# Shaping a minibinder for a Thalassotalea DUF2846 protein

The starting design is an 81-residue minibinder with no reliably predicted way of sitting on its target, a DUF2846 domain-containing protein from Thalassotalea. The target sequence here may be one domain of that protein.

Target: MKLTKPLAIALFGFMPFVSFADDNSEQATAQAAELSNQCGVVSIYKRPPENKNIYWVNINTVDGVPVGSGSHTFQLSPGLHKIKVVEQITDSYFTRRRGKMLNYKVFEINVEPNKKYYLGAKYLRKHRSKLTTGEYWEPIIWKTSDRDCEI

Starting design: GDDDDGDTIPSNLPLLRKNGADAVLKGPRFQKRPLARKRRIARKLQAHIRENARIGVDPKVLAIDRRILAAIRANIRRQAQ

Predicted complex (target, then binder):
């Protein structure tokens, strides 16, 4: 049966009208079922704006589990996720210094239903010499869009 | 398109592990998939599990993923009847 779109209900501000427990119980059950089917999307498959010092990343793990090669777009449940990523900065002056070094970072994201998040590596040029600490880059969300997502 | 990988089960493993395979496999998106596509999903998941086993992923995670693969294969067998 179709359910009306319930919002998270703040319990502040009592209304003078009578609230019905049946509606709350049904709404809570329906919302739990919707959340079990709901998802958001995280992707590395869109060219970032290099003119803004934003470069590609690769995803290594999602919530501690390796994702394997060839996967670039992931459906995730709503809520907090930890995504381990590594920069793929291609600035030729920088790449000579970094070489094949891998500076993994963990990015925490709060996923909302029906949102698509595009990840990238923000290159912090003023810190380009700080290779071992990884201060030369940070993972970022550089674009967010609406995307229907249902399991 | 850009979103094709969003439909594959390997991309959904984090969600499947959290919510269980039944919710995903009974969903309308998976149910509508042609048999050939479900077989390709199963092959990709198997390859993903093999790679994760090779690199030493937590056995509890591998066990969950293997159960997911088994559920997909059971669905394929029922559809193929």
């Amino acid at each position: 049966m179709k359910l009306t779109k319930p919002l998270a209900i703040a319990l502040f501000g009592f209304m003078p009208f009578v609230s019905f427990a049946d509606d709350n119980s049904e709404q809570a059950t329906a919302q739990a079922a919707e959340l079990s089917n709901q998802c958001g999307v995280v992707s590395i498959y869109k060219r970032p704006p290099e003119n803004k010092n934003i470069y590609w990343v690769n995803i290594n793990t999602v919530d501690g589990v390796p994702v394997g090669s060839g996967s670039h777009t992931f459906q995730l449940s709503p809520g907090l996720h930890k995504i381990k990523v590594v920069e793929q900065i291609t600035d030729s002056y920088f790449t000579r210094r970094r070489g094949k070094m891998l500076n993994y970072k963990v990015f925490e994201i709060n996923v909302e239903p029906n949102k698509k998040y595009y990840l990238g590596a923000k290159y912090l040029r003023k810190h380009r010499s700080k290779l071992t600490t990884g201060e030369y880059w940070e993972p970022i969300i550089w674009k967010t869009s609406d995307r229907d997502c249902e399991i | 398109g850009d979103d094709d990988d969003g439909d594959t089960i390997p991309s959904n493993l984090p969600l499947l592990r959290k919510n269980g395979a039944d919710a995903v496999l009974k969903g309308p998106r998976f149910q509508k998939r042609p048999l050939a596509r479900k077989r390709r999903i199963a092959r990709k998941l198997q390859a993903h599990i093999r790679e994760n086993a090779r690199i030493g992923v937590d056995p509890k995670v591998l066990a969950i993923d293997r159960r997911i693969l088994a559920a997909i294969r059971a669905n394929i067998r029922r559809q193929a009847q």

All structures and binding effects are model predictions, so experiments could tell a different story. Each mutant is made from, and compared with, the working design, meaning the best so far. Changes are always to the binder, and target residues are identified as such.

## Helix 1

Is binding lost with N12S and L15Q, at two helix 1 positions whose starting contacts are uncertain? Yes, predicted binding declines. The mutant has no dependable placement either, so contacts cannot explain the result.

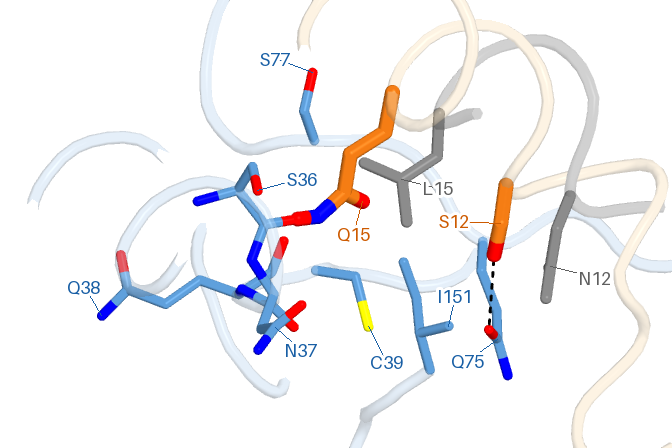
L15Q and N12S, with old side chains in gray, new ones in orange, and target residues including C39, Q75 and I151 in blue. Throughout, dashed lines are the polar contacts of just the one model drawn; the discussion ignores those that don't recur across predictions.

Is D5H, in the opening loop, together with L15S expected to enhance or reduce affinity? Neither old residue has a known partner, and the pair is expected to reduce it. Placement stays uncertain. Both mutants so far make L15 polar, hinting that its hydrophobic side chain is useful, though neither isolates it.

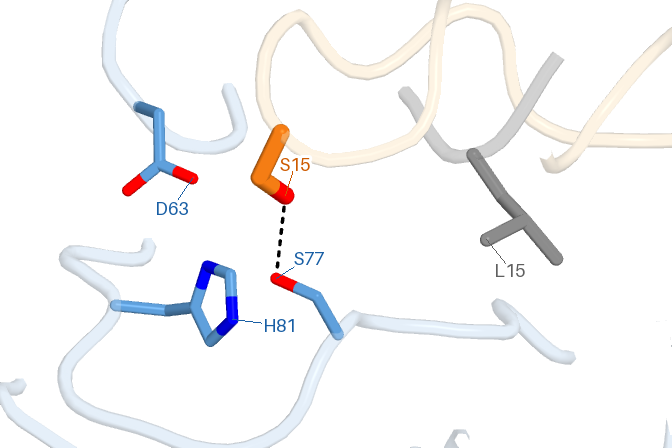
L15S with target D63, S77 and H81, the old binder laid onto the new pose.

Do K18Q and N19L, again at helix 1 positions without defined contacts, make this binder stickier? Yes, far stickier in the model, and this becomes the working design. The binder now has a clear placement: Q18 hydrogen-bonds to target S77, and L19 grazes target L35, Q38 and I151. Leucine may suit this partly hydrophobic patch, but either change could drive the gain.

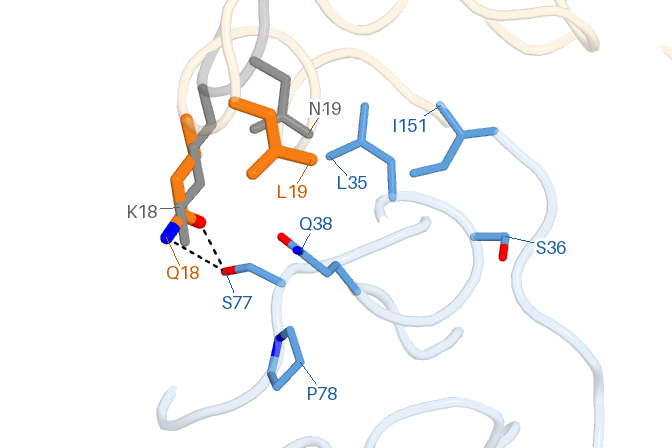
K18Q and N19L with target L35, Q38, S77 and I151.

## Helix 2 and target I151

Does V24Y, replacing a helix 2 valine that rests against target I151, reduce binding? No, it increases predicted binding and is carried forward. Tyrosine lies against the same isoleucine, perhaps offering it a broader surface. The binder shifts, gaining hydrogen bonds from its D5 backbone to target R147 and from S11 to the target T73 backbone, while R29 loses its packing with target I151.

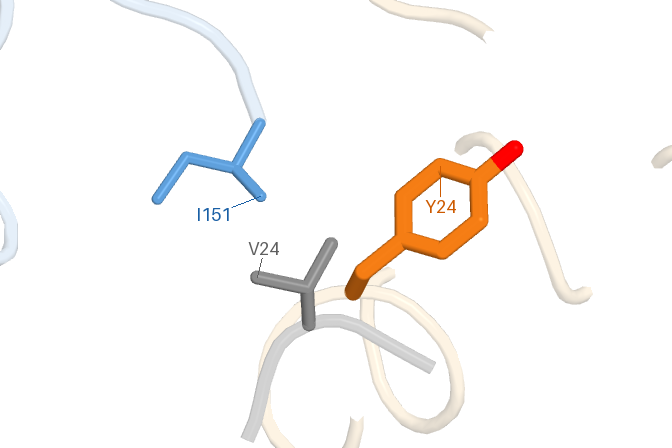
V24Y with target I151, the old binder laid onto the new pose.

How does Y24L rate, taking that ring away from target I151: helpful, harmful or neutral? Very harmful, by prediction. Leucine only brushes the isoleucine and the binder moves, losing the D5 hydrogen bond and the packing of L15 against target C39. Hydrophobicity alone seems insufficient here; the ring's reach or shape probably matters.

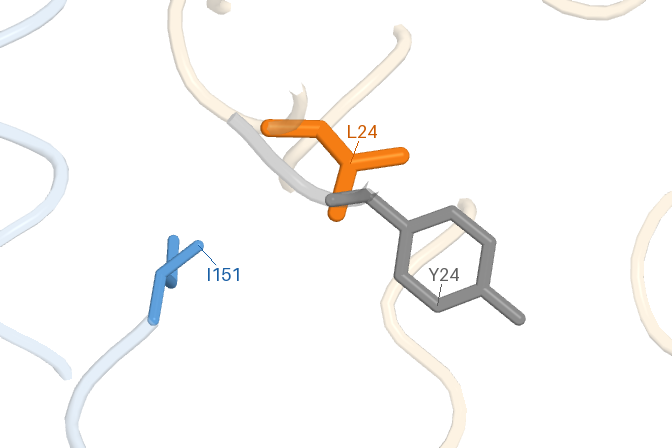
Y24L with target I151.

## Along the target surface from V65 to S77

In the binder, T8 has no steady partner, P10 grazes target S71, and Q18 hydrogen-bonds to target S77. Is binding lost with T8N, P10L and Q18K? No, the model predicts a gain, and all three are kept. N8 hydrogen-bonds to target S71, L10 lightly meets target V67, S71 and F74, and the restored K18 rests on target S77. L15 gains a backbone-to-backbone hydrogen bond with target Q75, while the D5 bond disappears. Removing proline may let this stretch settle, though that change is not tested alone.

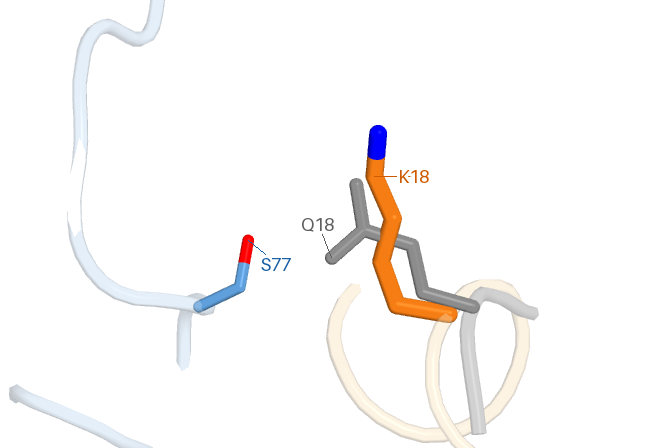
Q18K with target S77.

Binder D2 grazes target Y45, while R17 and loop residue V57 lie against target V65 and P66, respectively. Are D2A, R17S and V57I expected to enhance or reduce affinity? They are expected to reduce it sharply. The binder no longer has a reliable placement. Serine may be too short to cover target V65, but the three effects cannot be separated.

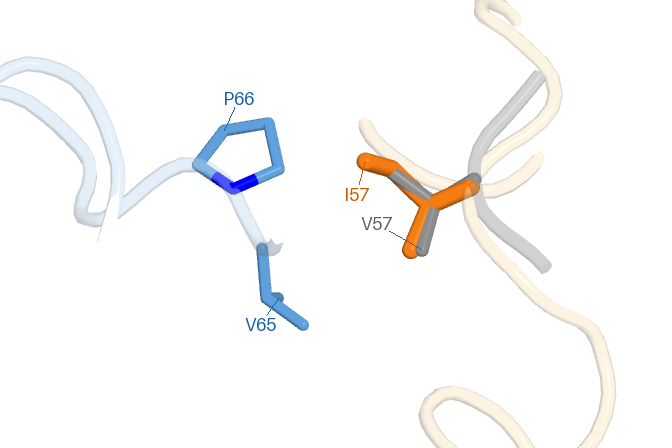
V57I with target V65 and P66, the mutant laid onto the earlier design's pose.

Binder L15 nestles among target C39, Q75, S77 and I151, and shares a backbone hydrogen bond with that glutamine. Does L15P make the binder stickier? No, it is modelled as far less sticky. Proline keeps only the packing with target Q75 and I151. The binder shifts, losing the S11 bond to target T73, P14's packing with target F74 and R29's salt bridge to target E150. Proline lacks an amide hydrogen and restricts the backbone, which probably disrupts pairing with the target strand.

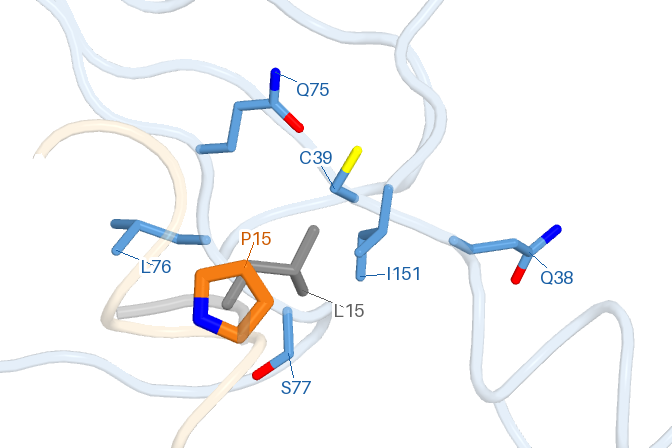
L15P with target C39, Q75, S77 and I151.

Binder N12 hydrogen-bonds to target Q75, while R29, in helix 3, forms a salt bridge with target E150 and leans on target I151. Do N12R and R29A reduce binding? No, computed binding increases, and both join the working design. R12 hydrogen-bonds to the target E150 backbone, and A29 just brushes target I151. N8 gains a bond to the target G70 backbone, L10 settles against that glycine, and S11 adds a bond to target T73. These gains plausibly outweigh the lost salt bridge.

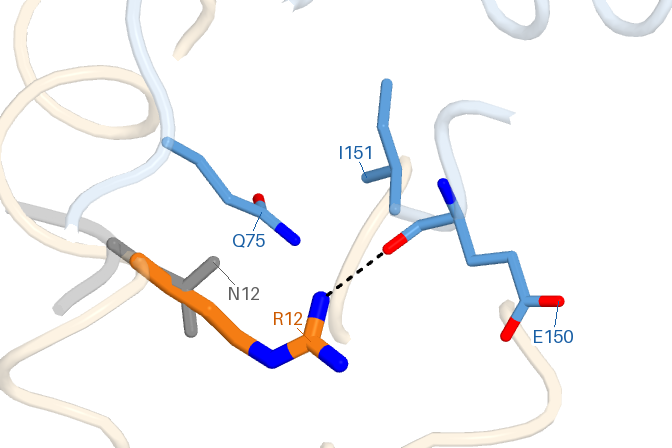
N12R with target Q75, E150 and I151.

## Around target C39, G70 and Q75

Binder D4 forms a salt bridge with target R147, L15 sits by target C39 and Q75, and N52 in helix 4 grazes target V65 and P66. Do D4G, L15F and N52M help, hurt or do neither? They hurt predicted binding. G4 loses the bridge, and M52 rests on target P66. F15 keeps its backbone bond but trades packing with target Q75 for target N37. As the binder shifts, R12 engages target Q75, while N8 and L10 lose their hold on the target G70–S71 loop. The lost charge and the bulkier ring are both plausible causes.

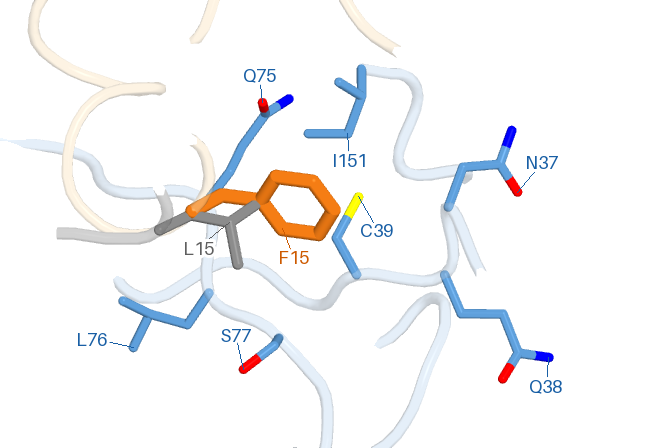
L15F with target N37, C39, Q75 and I151.

Is binding lost with L15P and A29R, replacing the leucine paired with target Q75 and an alanine that brushes target I151? Yes, modelled binding declines steeply. P15 again loses the backbone bond and the contacts with target C39 and S77, and R29 finds no steady partner. In the shifted binder, N8 and L10 release the target G70–S71 loop. Proline is the likely cause, given its effect alone.

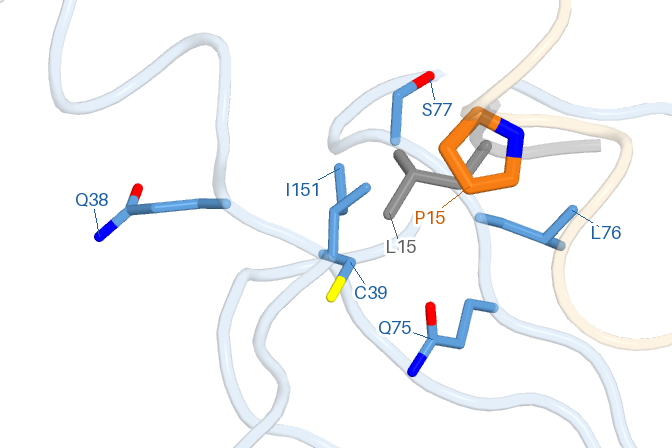
L15P with target C39, Q75, L76, S77 and I151.

Binder G1 grazes target Y45, N8 hydrogen-bonds to target G70 and S71, and R12 bonds to the target E150 backbone. Should G1W, N8Y and R12S enhance or reduce affinity? A large reduction is expected. W1 makes no lasting contact, Y8 moves to target E150, and S12 bonds to target Q75. The binder is repositioned, and S11 loses both bonds to target T73. Tyrosine may be too bulky for asparagine's place, and serine too short for arginine's.

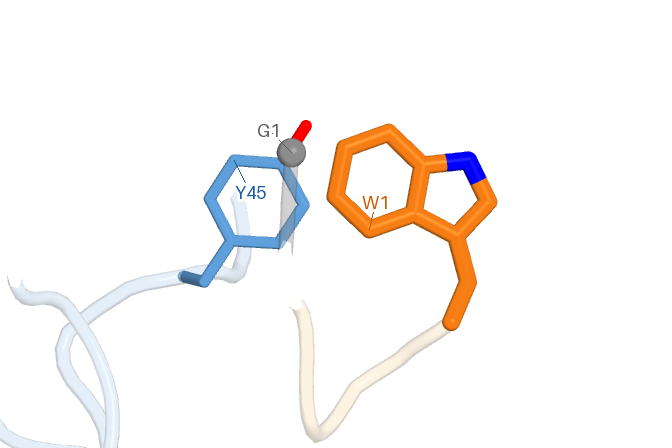
G1W with target Y45, the old binder laid onto the new pose.

With R12 bonded to the target E150 backbone and I55 in helix 4 lying on target P66, do R12A and I55R make the binder stickier? No, it is predicted to be less sticky. A12 only skims target Q75, while R55 still meets target P66, now joined by N52. The binder shifts, and N8 and L10 lose contacts with target G70. Alanine's inability to make a side-chain hydrogen bond may contribute, as may the new charge at 55.

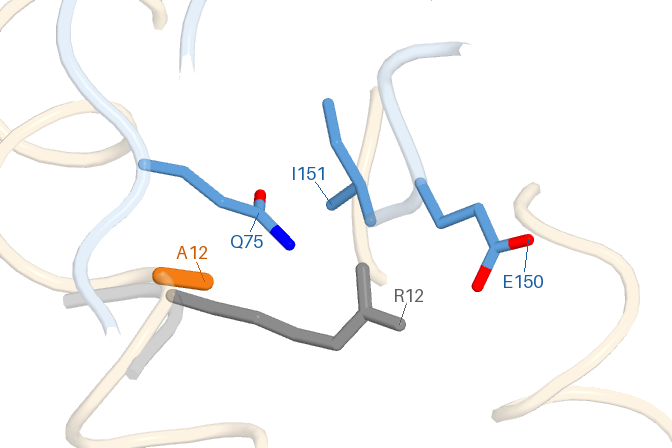
R12A with target Q75, E150 and I151.

Do L15V and Y24A, which shorten two side chains lying against target I151, reduce binding? Yes, greatly, according to the model. V15 keeps the backbone bond and touches target Q75, L76 and I151, but no longer target C39 or S77. A24 has no steady contact. L19 closes in on target I151, yet contacts with target G70 and T73 are lost. Given Y24L, removing the ring probably accounts for part of the drop.

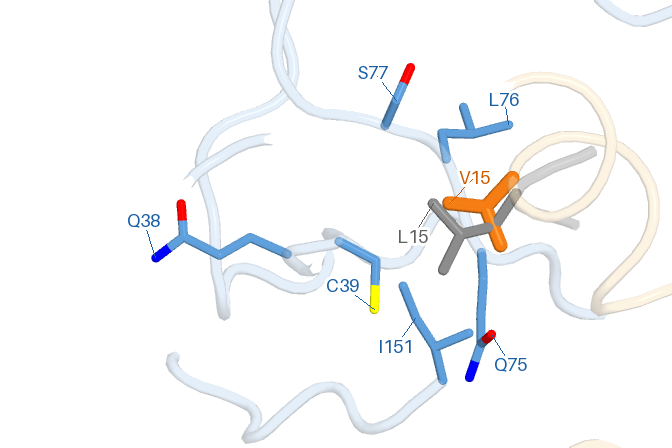
L15V with target C39, Q75, L76 and I151.

How does L15I rate, swapping the leucine among target C39, Q75, S77 and I151 for its isomer: helpful, harmful or neutral? It harms predicted binding. Isoleucine touches the same four residues, but the backbone bond to target Q75 disappears, along with the hold of N8 and L10 on the target G70–S71 loop. Branching next to the backbone may fit less well, although valine keeps that bond, so branching alone cannot explain its loss.

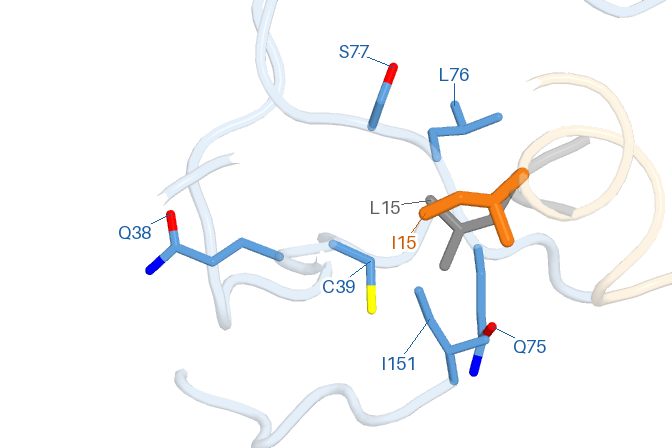
L15I with target C39, Q75, S77 and I151.

## The target's Y45 and V65 loops and their surroundings

Binder R17 rests on target V65, K18 rests on target S77, and L19 skims target L35 and I151. Is binding lost with R17H, K18R and L19K? Yes, computed binding declines. H17 stays on target V65, and K19 takes over at target S77. R18 forms a salt bridge with target D63, bonds to the target L80 backbone and touches target H81. The shifted binder gains other contacts too, but loses hydrogen bonds from N8 to target S71 and from S11 to target T73. The new contacts apparently fail to compensate.

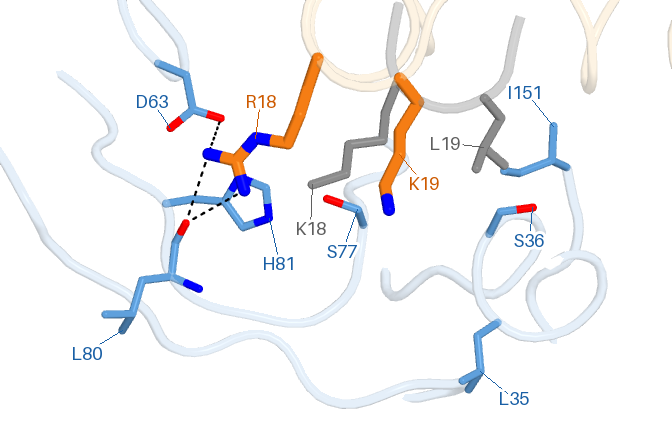
K18R and L19K with target D63, S77, L80 and H81.

Binder D2 grazes target Y45, R17 lies on target V65, and K44 in helix 4 skims target G70. Are D2H, R17K and K44I expected to be affinity-enhancing or affinity-reducing? The expectation is strongly reducing. H2 and K17 keep similar contacts, I44 has no steady partner, and R12 gains packing with target Q75. S11 loses both bonds to target T73, and L15 loses its backbone bond to target Q75. Those losses probably matter, but local contacts do not show which change causes them.

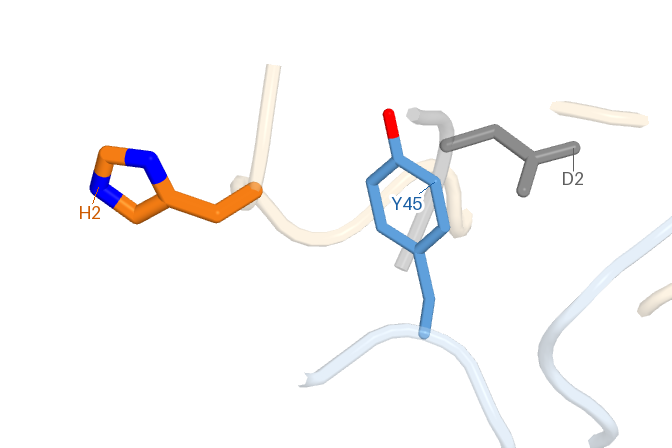
D2H with target Y45, the old binder laid onto the new pose.

Binder D3 lies against target Y45 and T73 and forms a salt bridge with target K116, while R12 bonds to the target E150 backbone. Do D3V and R12K make the binder stickier? No, it is modelled as about equally sticky, and the working design stays. Despite a shift, K12 keeps the bond, suggesting that either long, positive side chain can serve. V3 touches only target Y45, so the salt bridge appears dispensable in this pairing.

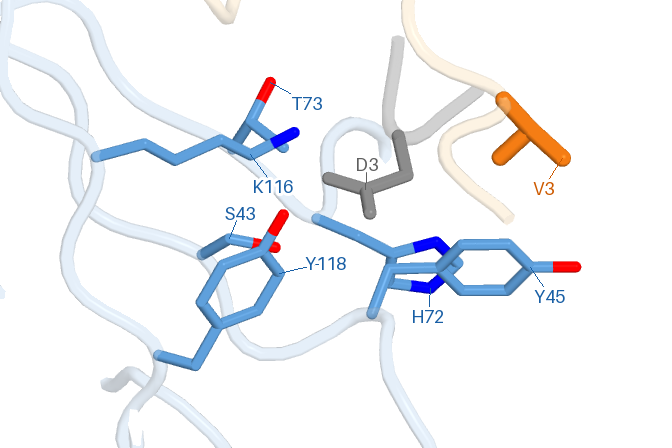
D3V with target Y45, T73 and K116.

Do L15P and H48Q, replacing the leucine paired with target Q75 and a helix 4 histidine lying on target V67, reduce binding? Yes, predicted binding falls sharply, and no dependable placement remains. Proline probably disturbs the backbone pairing again, while the part played by H48Q is unknown.

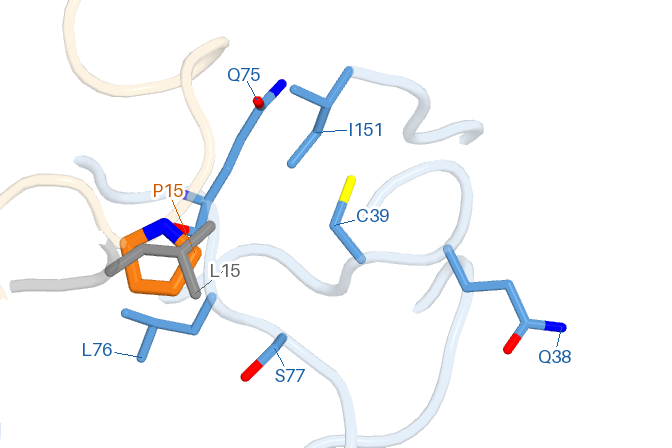
L15P with target Q38, C39, Q75, S77 and I151.

## The whole interface

The best design overall is the one reached with N12R and R29A. It carries T8N, P10L, N12R, N19L, V24Y and R29A, with position 18 back to lysine. It is predicted to bind far better than the start, through a confidently modelled interface.

Final design: GDDDDGDNILSRLPLLRKLGADAYLKGPAFQKRPLARKRRIARKLQAHIRENARIGVDPKVLAIDRRILAAIRANIRRQAQ

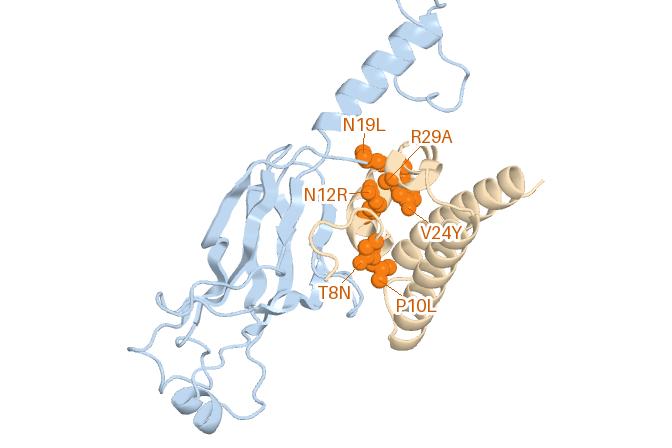
The final complex, with the target pale blue, the binder pale orange, and side chains that differ from the start as orange spheres.

The predictions favor a binder that pairs with the target's T73–L76 strand. Binder S11 and L15 make backbone hydrogen bonds with target Q75, S11 also bonds to target T73, and P14 covers target V62, F74 and L76. The clearest preferences, supported by single changes, are leucine at 15 and tyrosine at 24, both against target I151.

With less certainty, since these changes come in groups, the predictions favor a small hydrogen-bonding residue such as asparagine at 8, leucine at 10 and 19, and arginine or lysine at 12 to reach the target E150 backbone. Binder R17, H48, I55, V57 and V61 cover the target's hydrophobic V65–V67 loop, while acidic D3 and D4 meet target K116 and R147.

Above all, the predictions argue against proline at 15 and a smaller, nonaromatic side chain at 24. They also disfavor combinations that add peripheral contacts at the cost of hydrogen bonds to target S71, T73 and Q75.